# A minibinder for a Streptomyces 4'-phosphopantetheinyl transferase

One phenylalanine stands out at this site, a greasy ring among charged side chains, touched by both helices of the starting binder. It belongs to our target, a 4'-phosphopantetheinyl transferase superfamily protein from an unclassified Streptomyces. All structures here are computed, and every effect reflects how a prediction rates the interface, with nothing measured.

Target: MAEDVSDAPGDESVLSPAERALIAAALPERRDQFAAGRGCARRAMELLGEEPGPVPADATGAPVWPSGLVGSITHCRGYRAAVLARRADITALGIDAEPNLGLRDGVLELVSSAGERARLRELAALLTHVRVDRLLFSAKEAAYKAWYPLHGIRLGFRDAELTLSGRVCGNGAGGSGNVAEGTFRVRPSERSGAAREFRHEVLHGRWAVRDFLILTAVALE

Starting 67-residue minibinder: MTLKEFEILLYFLADENNIVSFEAREDGDNFAVILTAYKDPSKPKETDSEEFVVSFENPDELIHYYK

That ring is the target's Phe137. The binder's first helix lies beside it along Val107 and Leu110, its second helix reaches toward Phe157, and its sheet covers Leu27 and Pro28. Each mutant is built on and compared with the reference, the best design so far. Edits always refer to the binder.

## The helices and the edge of the sheet

We begin with E5K and K67R. Glu5, in the first helix, rests on the target's Leu110, while the terminal Lys67 pairs with the target's Glu98 and hydrogen-bonds to the backbone of His75 and Ala97. The mutant underperforms in silico, with no reliable pose. Arginine keeps the charge, but its broad head may not fit where lysine's amine does; the charge reversal at position 5 could equally be responsible.

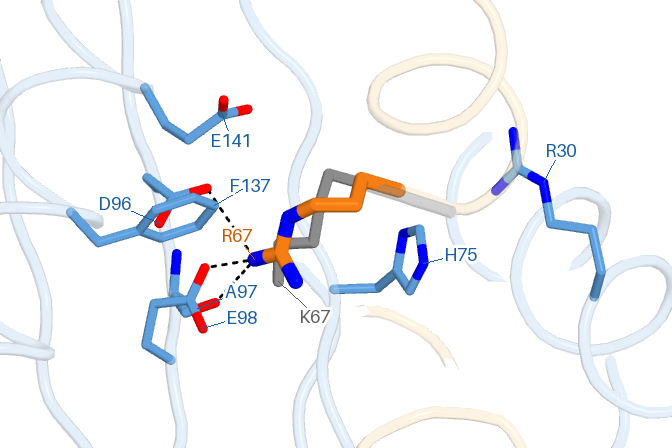
K67R near the target's His75, Ala97 and Glu98, with the old side chain gray, the new one orange and target residues blue. In every panel, a dashed line is a polar contact in that particular model; the discussion ignores those that don't recur across predictions.

Next, E5F changes the same neighbor of Leu110, and F52V replaces a third-strand ring lying across the target's Ala26, Leu27 and Pro28. The calculation disfavors the pair and cannot place the binder with confidence. Valine may be too short to cover that patch, though the two edits cannot be separated.

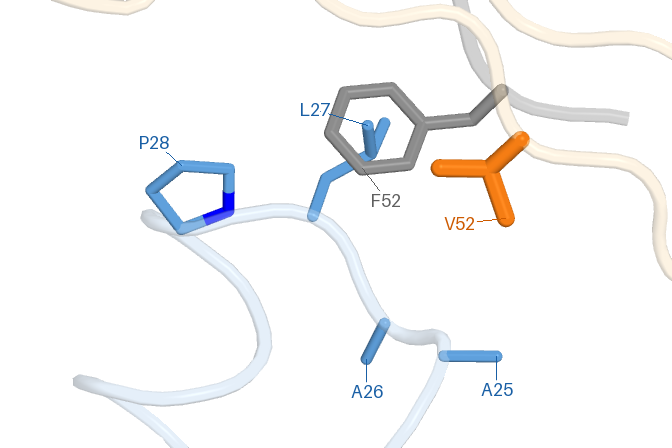
F52V beside the target's Ala26, Leu27 and Pro28.

P41A alters a loop proline touching the target's Pro28 and Glu29. With it comes Y66R, in the second helix, where the tyrosine contacts Leu27 and its backbone bonds to His75. This mutant comes out behind in the prediction, its placement uncertain. A new positive charge near the target's Arg30 is one plausible cost, and a looser loop another.

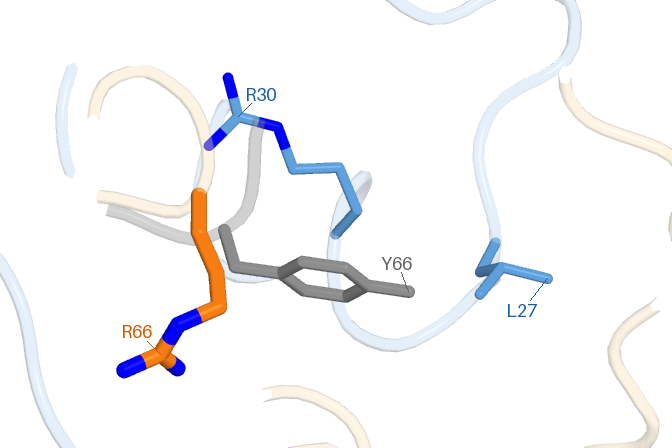
Y66R with the target's Leu27 and Arg30.

L9F, N17S and D60P arrive together. The binder's Leu9 sits against Leu110, its Asn17 grazes Glu29 and Arg77, and its Asp60 touches Gly156. The set is predicted to impair binding and gives no trustworthy complex. Proline could disturb the second helix, or phenylalanine could crowd the first.

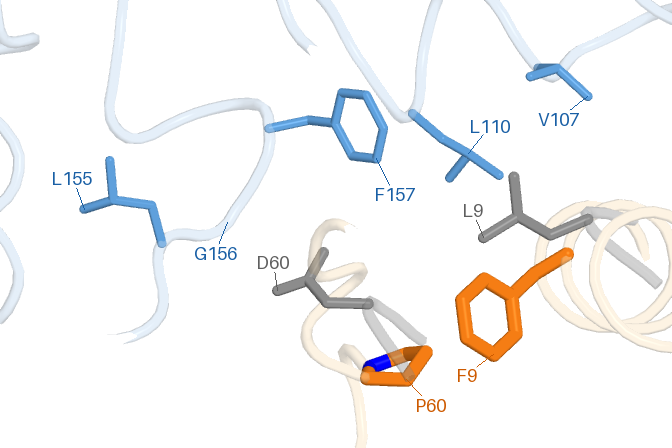
L9F and D60P with the target's Val107, Leu110, Gly156 and Phe157.

## Around the target's Glu98 and Arg134

Y11K replaces a ring resting on the target's Arg104, and K67G removes the lysine paired with Glu98. Alongside them, E16M changes a glutamate that lies near Glu98, forms a salt bridge with Arg134 and bonds through its backbone to Arg77. The mutant underperforms in silico, and no pose is dependable. Giving up those charge pairs while setting lysine beside arginine probably leaves the surfaces poorly matched.

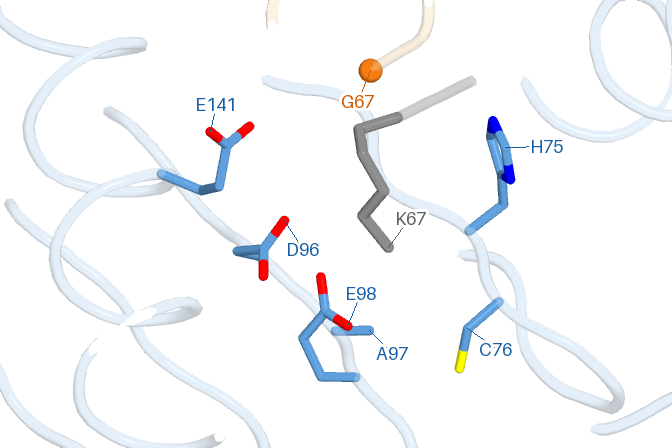
K67G near the target's His75, Ala97, Glu98 and Glu141.

F12Y adds a hydroxyl to the first-helix ring nestled among the target's Leu103, Arg104, Val107, Arg134 and Phe137. Its companion, I19E, changes a loop residue that only brushes Leu27. The prediction puts this mutant behind and leaves its docking unresolved. Burying a hydroxyl without a partner is costly, which may explain it, but the new charge at position 19 is also a suspect.

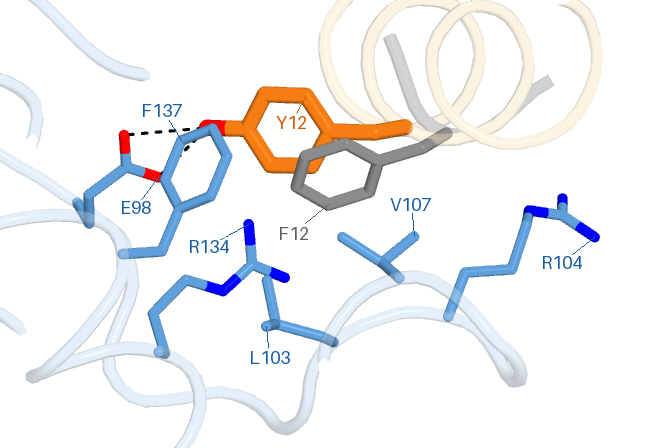
F12Y among the target's Leu103, Arg104, Val107, Arg134 and Phe137.

## The Arg154 flank and the Leu27 patch

A32V changes a second-strand residue with no consistent target contact, and E61D shortens the second-helix acid paired with the target's Arg154. The calculation favors this mutant, which becomes the reference. Asp61 keeps the salt bridge, Val32 stays off the interface, and the binder's Asn58 now leans on Arg154, although Tyr65 loses its backbone bond to Arg30. A closer fit around Arg154 might help, as might valine's preference for strands.

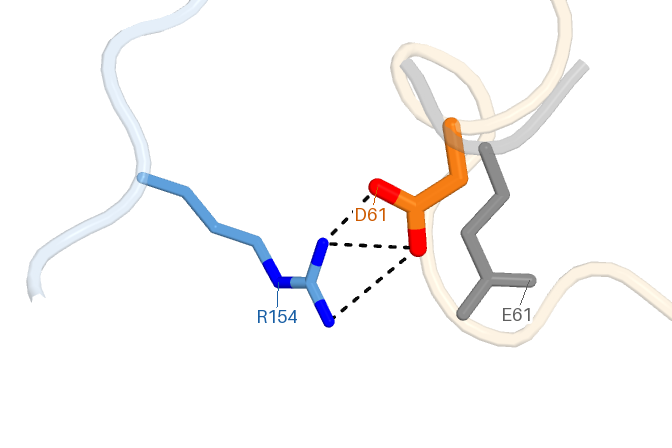
E61D beside the target's Arg154.

E5F returns, now with A37R and N58M. The binder's Glu5 touches Leu110, its Ala37 just reaches Leu27 from the second strand, and its Asn58 supplies the loop contact with Arg154. This combination comes out far behind in the prediction, without a credible pose. Both mutants carrying Phe5 have lost ground, but a long, charged arginine beside Leu27 could also be the trouble.

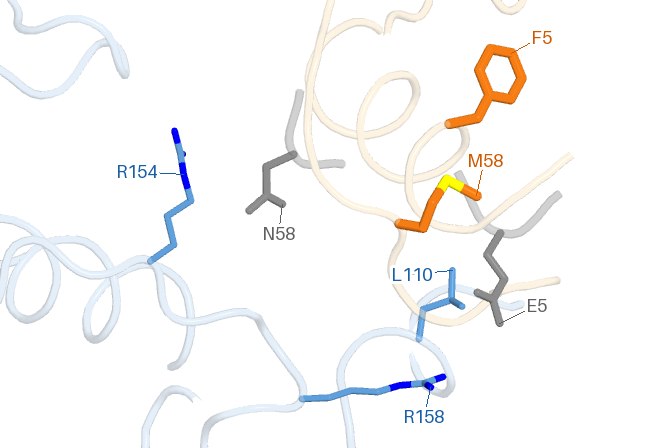
E5F and N58M laid onto the reference pose, with the target's Leu110, Arg154 and Arg158.

P41R replaces the proline on the target's Pro28, and F52L the ring spanning Ala26 to Pro28. In silico the mutant performs about as well as the reference, which stays. Arg41 forms a salt bridge with the target's Glu29, while Leu52 touches only Leu27. The binder's Ala37 and Glu50 settle against Leu27 and Pro28 respectively, and its Asp15 gains a backbone bond to Arg77, but Tyr66 leaves Leu27. Gains and losses seem to cancel.

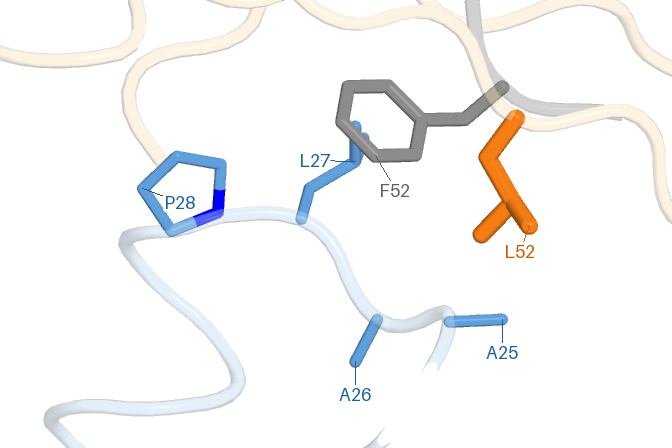
F52L against the target's Ala25, Ala26, Leu27 and Pro28.

H64V and Y65D change neighbors in the second helix. In the reference, His64 hydrogen-bonds to the target's Glu141 and lies against Tyr144, while Tyr65 skims Arg30. Together the edits are predicted to impair binding severely, and the model settles on no convincing arrangement. Valine cannot replace histidine's hydrogen bond, and both new residues are poor helix formers, so the helix itself may suffer.

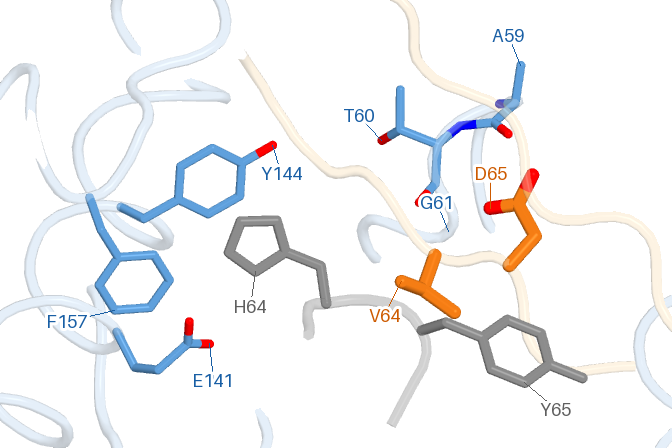
H64V and Y65D laid onto the reference pose, with the target's Glu141, Tyr144 and Phe157.

L35Y enlarges a second-strand residue on the target's Leu27, while N58H and D61E alter the residues packed against and paired with Arg154. The mutant outperforms the reference in silico and takes its place. Tyr35 keeps the Leu27 contact, His58 rests on Arg154, and the restored Glu61 both packs and pairs with that arginine. The binder's Asp15 and Asn18 gain hydrogen bonds to Arg77, though Asp15 gives up its bridge to Arg104. Phe52 trades Pro28 for Ala25, and Tyr66 lets go of Leu27. Better enclosure of Arg154 may contribute, and the reversion suggests that aspartate was not essential to the earlier gain.

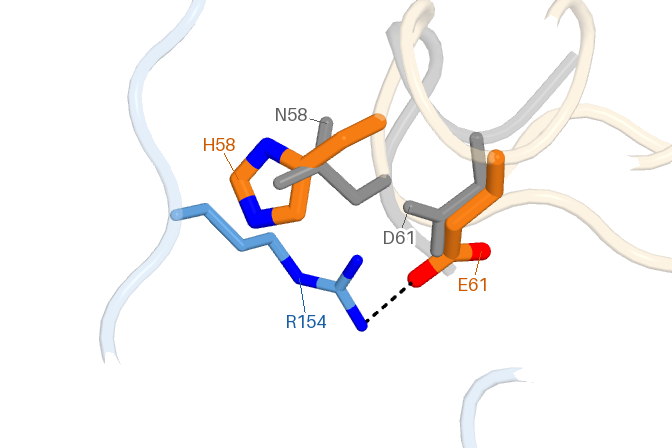
D61E and N58H around the target's Arg154.

## Arg77 and the central contacts

Y11Q changes the ring on the target's Arg104, E16D shortens the acid reaching Arg134, and I63D replaces the second-helix residue packed against Phe137 and Phe157. The calculation strongly disfavors the trio and offers no secure pose. A carboxylate pressed against aromatic rings is the likeliest problem, although Asp16 may also fall short of its partner.

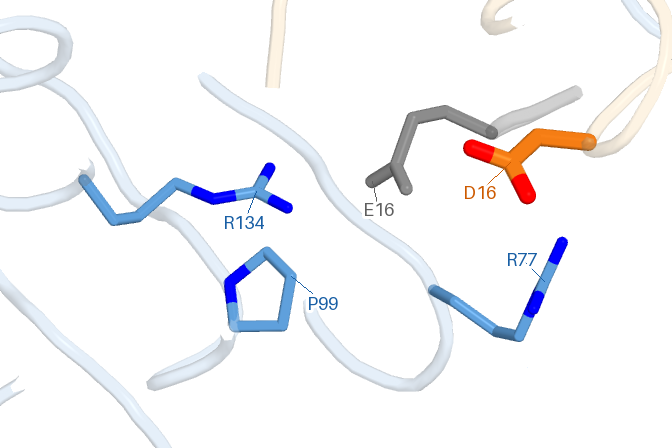
E16D laid onto the reference pose, with the target's Arg77, Pro99 and Arg134.

N18D puts a charge on the loop residue hydrogen-bonded to the target's Arg77, and D48F puts a ring at a third-strand position with no regular contact. This mutant comes out far ahead in the prediction and is the new reference. Asp18 forms a salt bridge with Arg77, despite the target's nearby Glu29, and Phe48 packs against Pro28. The sheet's contacts rearrange: Tyr35 and Phe52 leave Leu27, Phe52 also leaves Ala25, Ala37 packs on Leu27, and Glu50 bonds to its backbone. The binder's Asp15 also regains Arg104. The charge pair and the ring on proline are both plausible gains, and we cannot divide the credit.

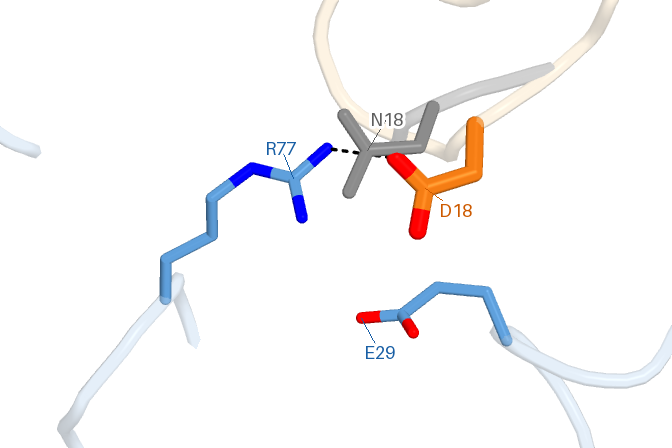
N18D with the target's Glu29 and Arg77.

E5D shortens the acid on the target's Leu110. It is paired with Y65M, at a tyrosine that now lies against Arg30 and bonds to it through the backbone. The mutant underperforms by a wide margin in silico. Asp5 still touches Leu110, but Met65 hardly reaches Arg30, and the binder's Glu50 loses its hold on Leu27 as Phe48 picks up a contact there. An aromatic face suits arginine, so losing the ring may weaken this side, though E5D could contribute too.

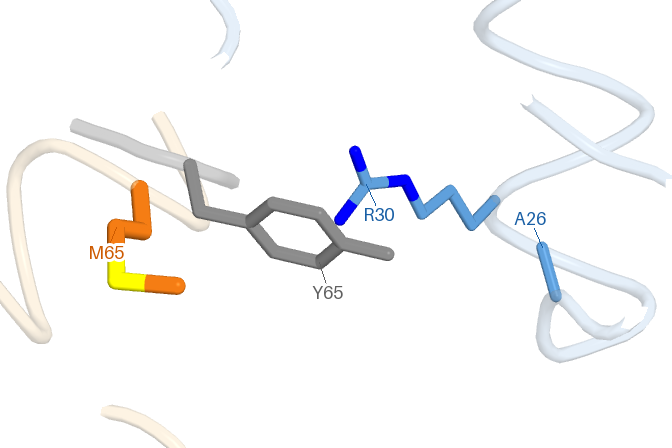
Y65M near the target's Ala26 and Arg30.

E16N neutralizes the partner of the target's Arg134, and N17K changes the loop residue lightly touching Glu29 and Arg77. The pair is predicted to impair binding sharply, with no believable docking. Removing an acid and adding a base probably works against a surface presenting Arg77 and Arg134.

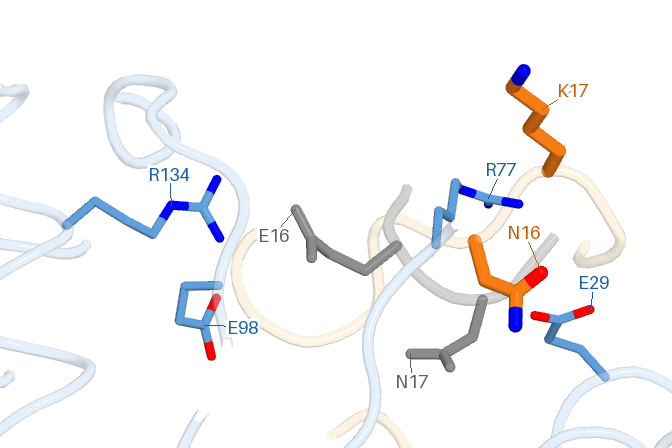
E16N and N17K laid onto the reference pose, with the target's Glu29, Arg77, Glu98 and Arg134.

E16N is tried again with E7K and H64F. The binder's Glu7 has no stable target contact, its Glu16 pairs with Arg134, and its His64 bonds to Glu141 while touching Tyr144 and Phe157. The prediction leaves this mutant far behind, and its pose is again doubtful. Phenylalanine keeps a ring but cannot donate histidine's hydrogen bond. Every mutant changing Glu16 has also fared poorly, though always with other edits present.

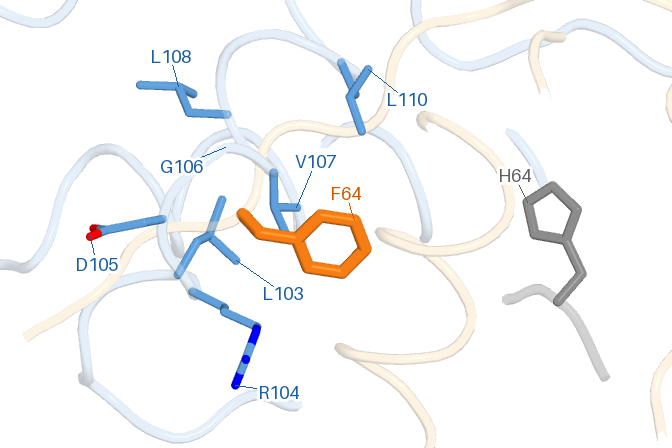
H64F laid onto the reference pose, with the target's Leu103, Arg104, Val107 and Leu110 among the residues drawn.

D18R reverses the charge paired with the target's Arg77, F48I replaces the ring on Pro28, and Y66R replaces a tyrosine now resting on Arg30. The calculation heavily disfavors the mutant, and the binder shifts position. Arg18 pairs with Glu29 but sits close to the like charge of Arg77, while Ile48 and Arg66 make only glancing contacts. The binder's His64 loses Glu141 and Phe157, and Tyr65 loses its backbone bond to Arg30. Repulsion and thinner packing may together outweigh the new salt bridge.

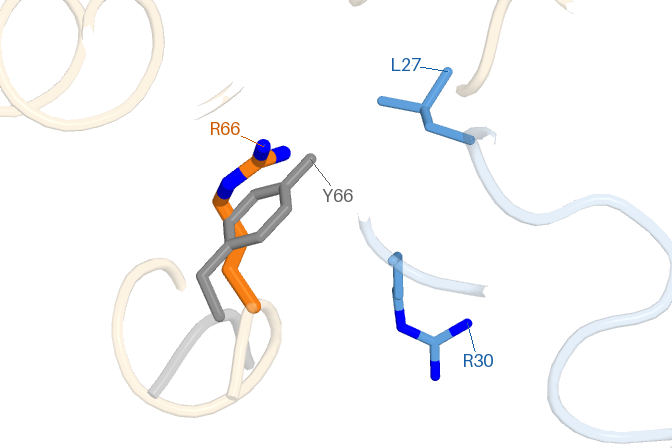
Y66R with the target's Leu27 and Arg30.

## What the target asks of a binder

The best design is the reference established by N18D and D48F, which also carries A32V, L35Y and N58H, with position 61 back at glutamate. It far outperforms the start in silico, and its interface is predicted with confidence.

Final design: MTLKEFEILLYFLADENDIVSFEAREDGDNFVVIYTAYKDPSKPKETFSEEFVVSFEHPDELIHYYK

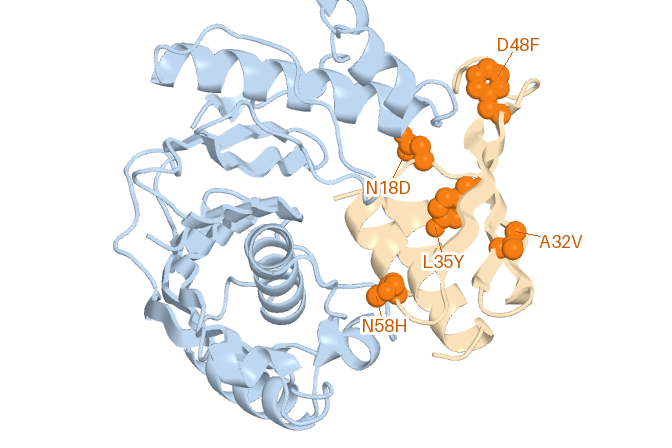
The whole final complex, with the target pale blue, the binder pale orange and side chains that differ from the start as orange spheres.

The predictions favor a nonpolar center. The binder's Ile8 and Leu9 cover the target's Val107 and Leu110 patch, while its Phe12 and Ile63 meet Phe137 from separate helices. Around them, the favored design matches charges: binder acids at 15, 16 and 18 face Arg104, Arg134 and Arg77, and Lys67 faces Glu98. His64 provides both a ring against Tyr144 and Phe157 and a hydrogen bond to Glu141.

At the edges, the calculation favors flat side chains against arginine and proline, with the binder's Tyr11 on Arg104, Tyr65 and Tyr66 on Arg30, His58 on Arg154 and Phe48 on Pro28. A small Ala37 and the hydrogen-bonding Glu50 accommodate Leu27.

The predictions argue against polar groups at binder positions 12 and 63, positive charge at 17, 18 or 66, loss of the rings at 48 and 65, and replacement of Glu5, Glu16, His64 or Lys67. Since every mutant combines edits, each of these preferences remains an inference about modelled binding.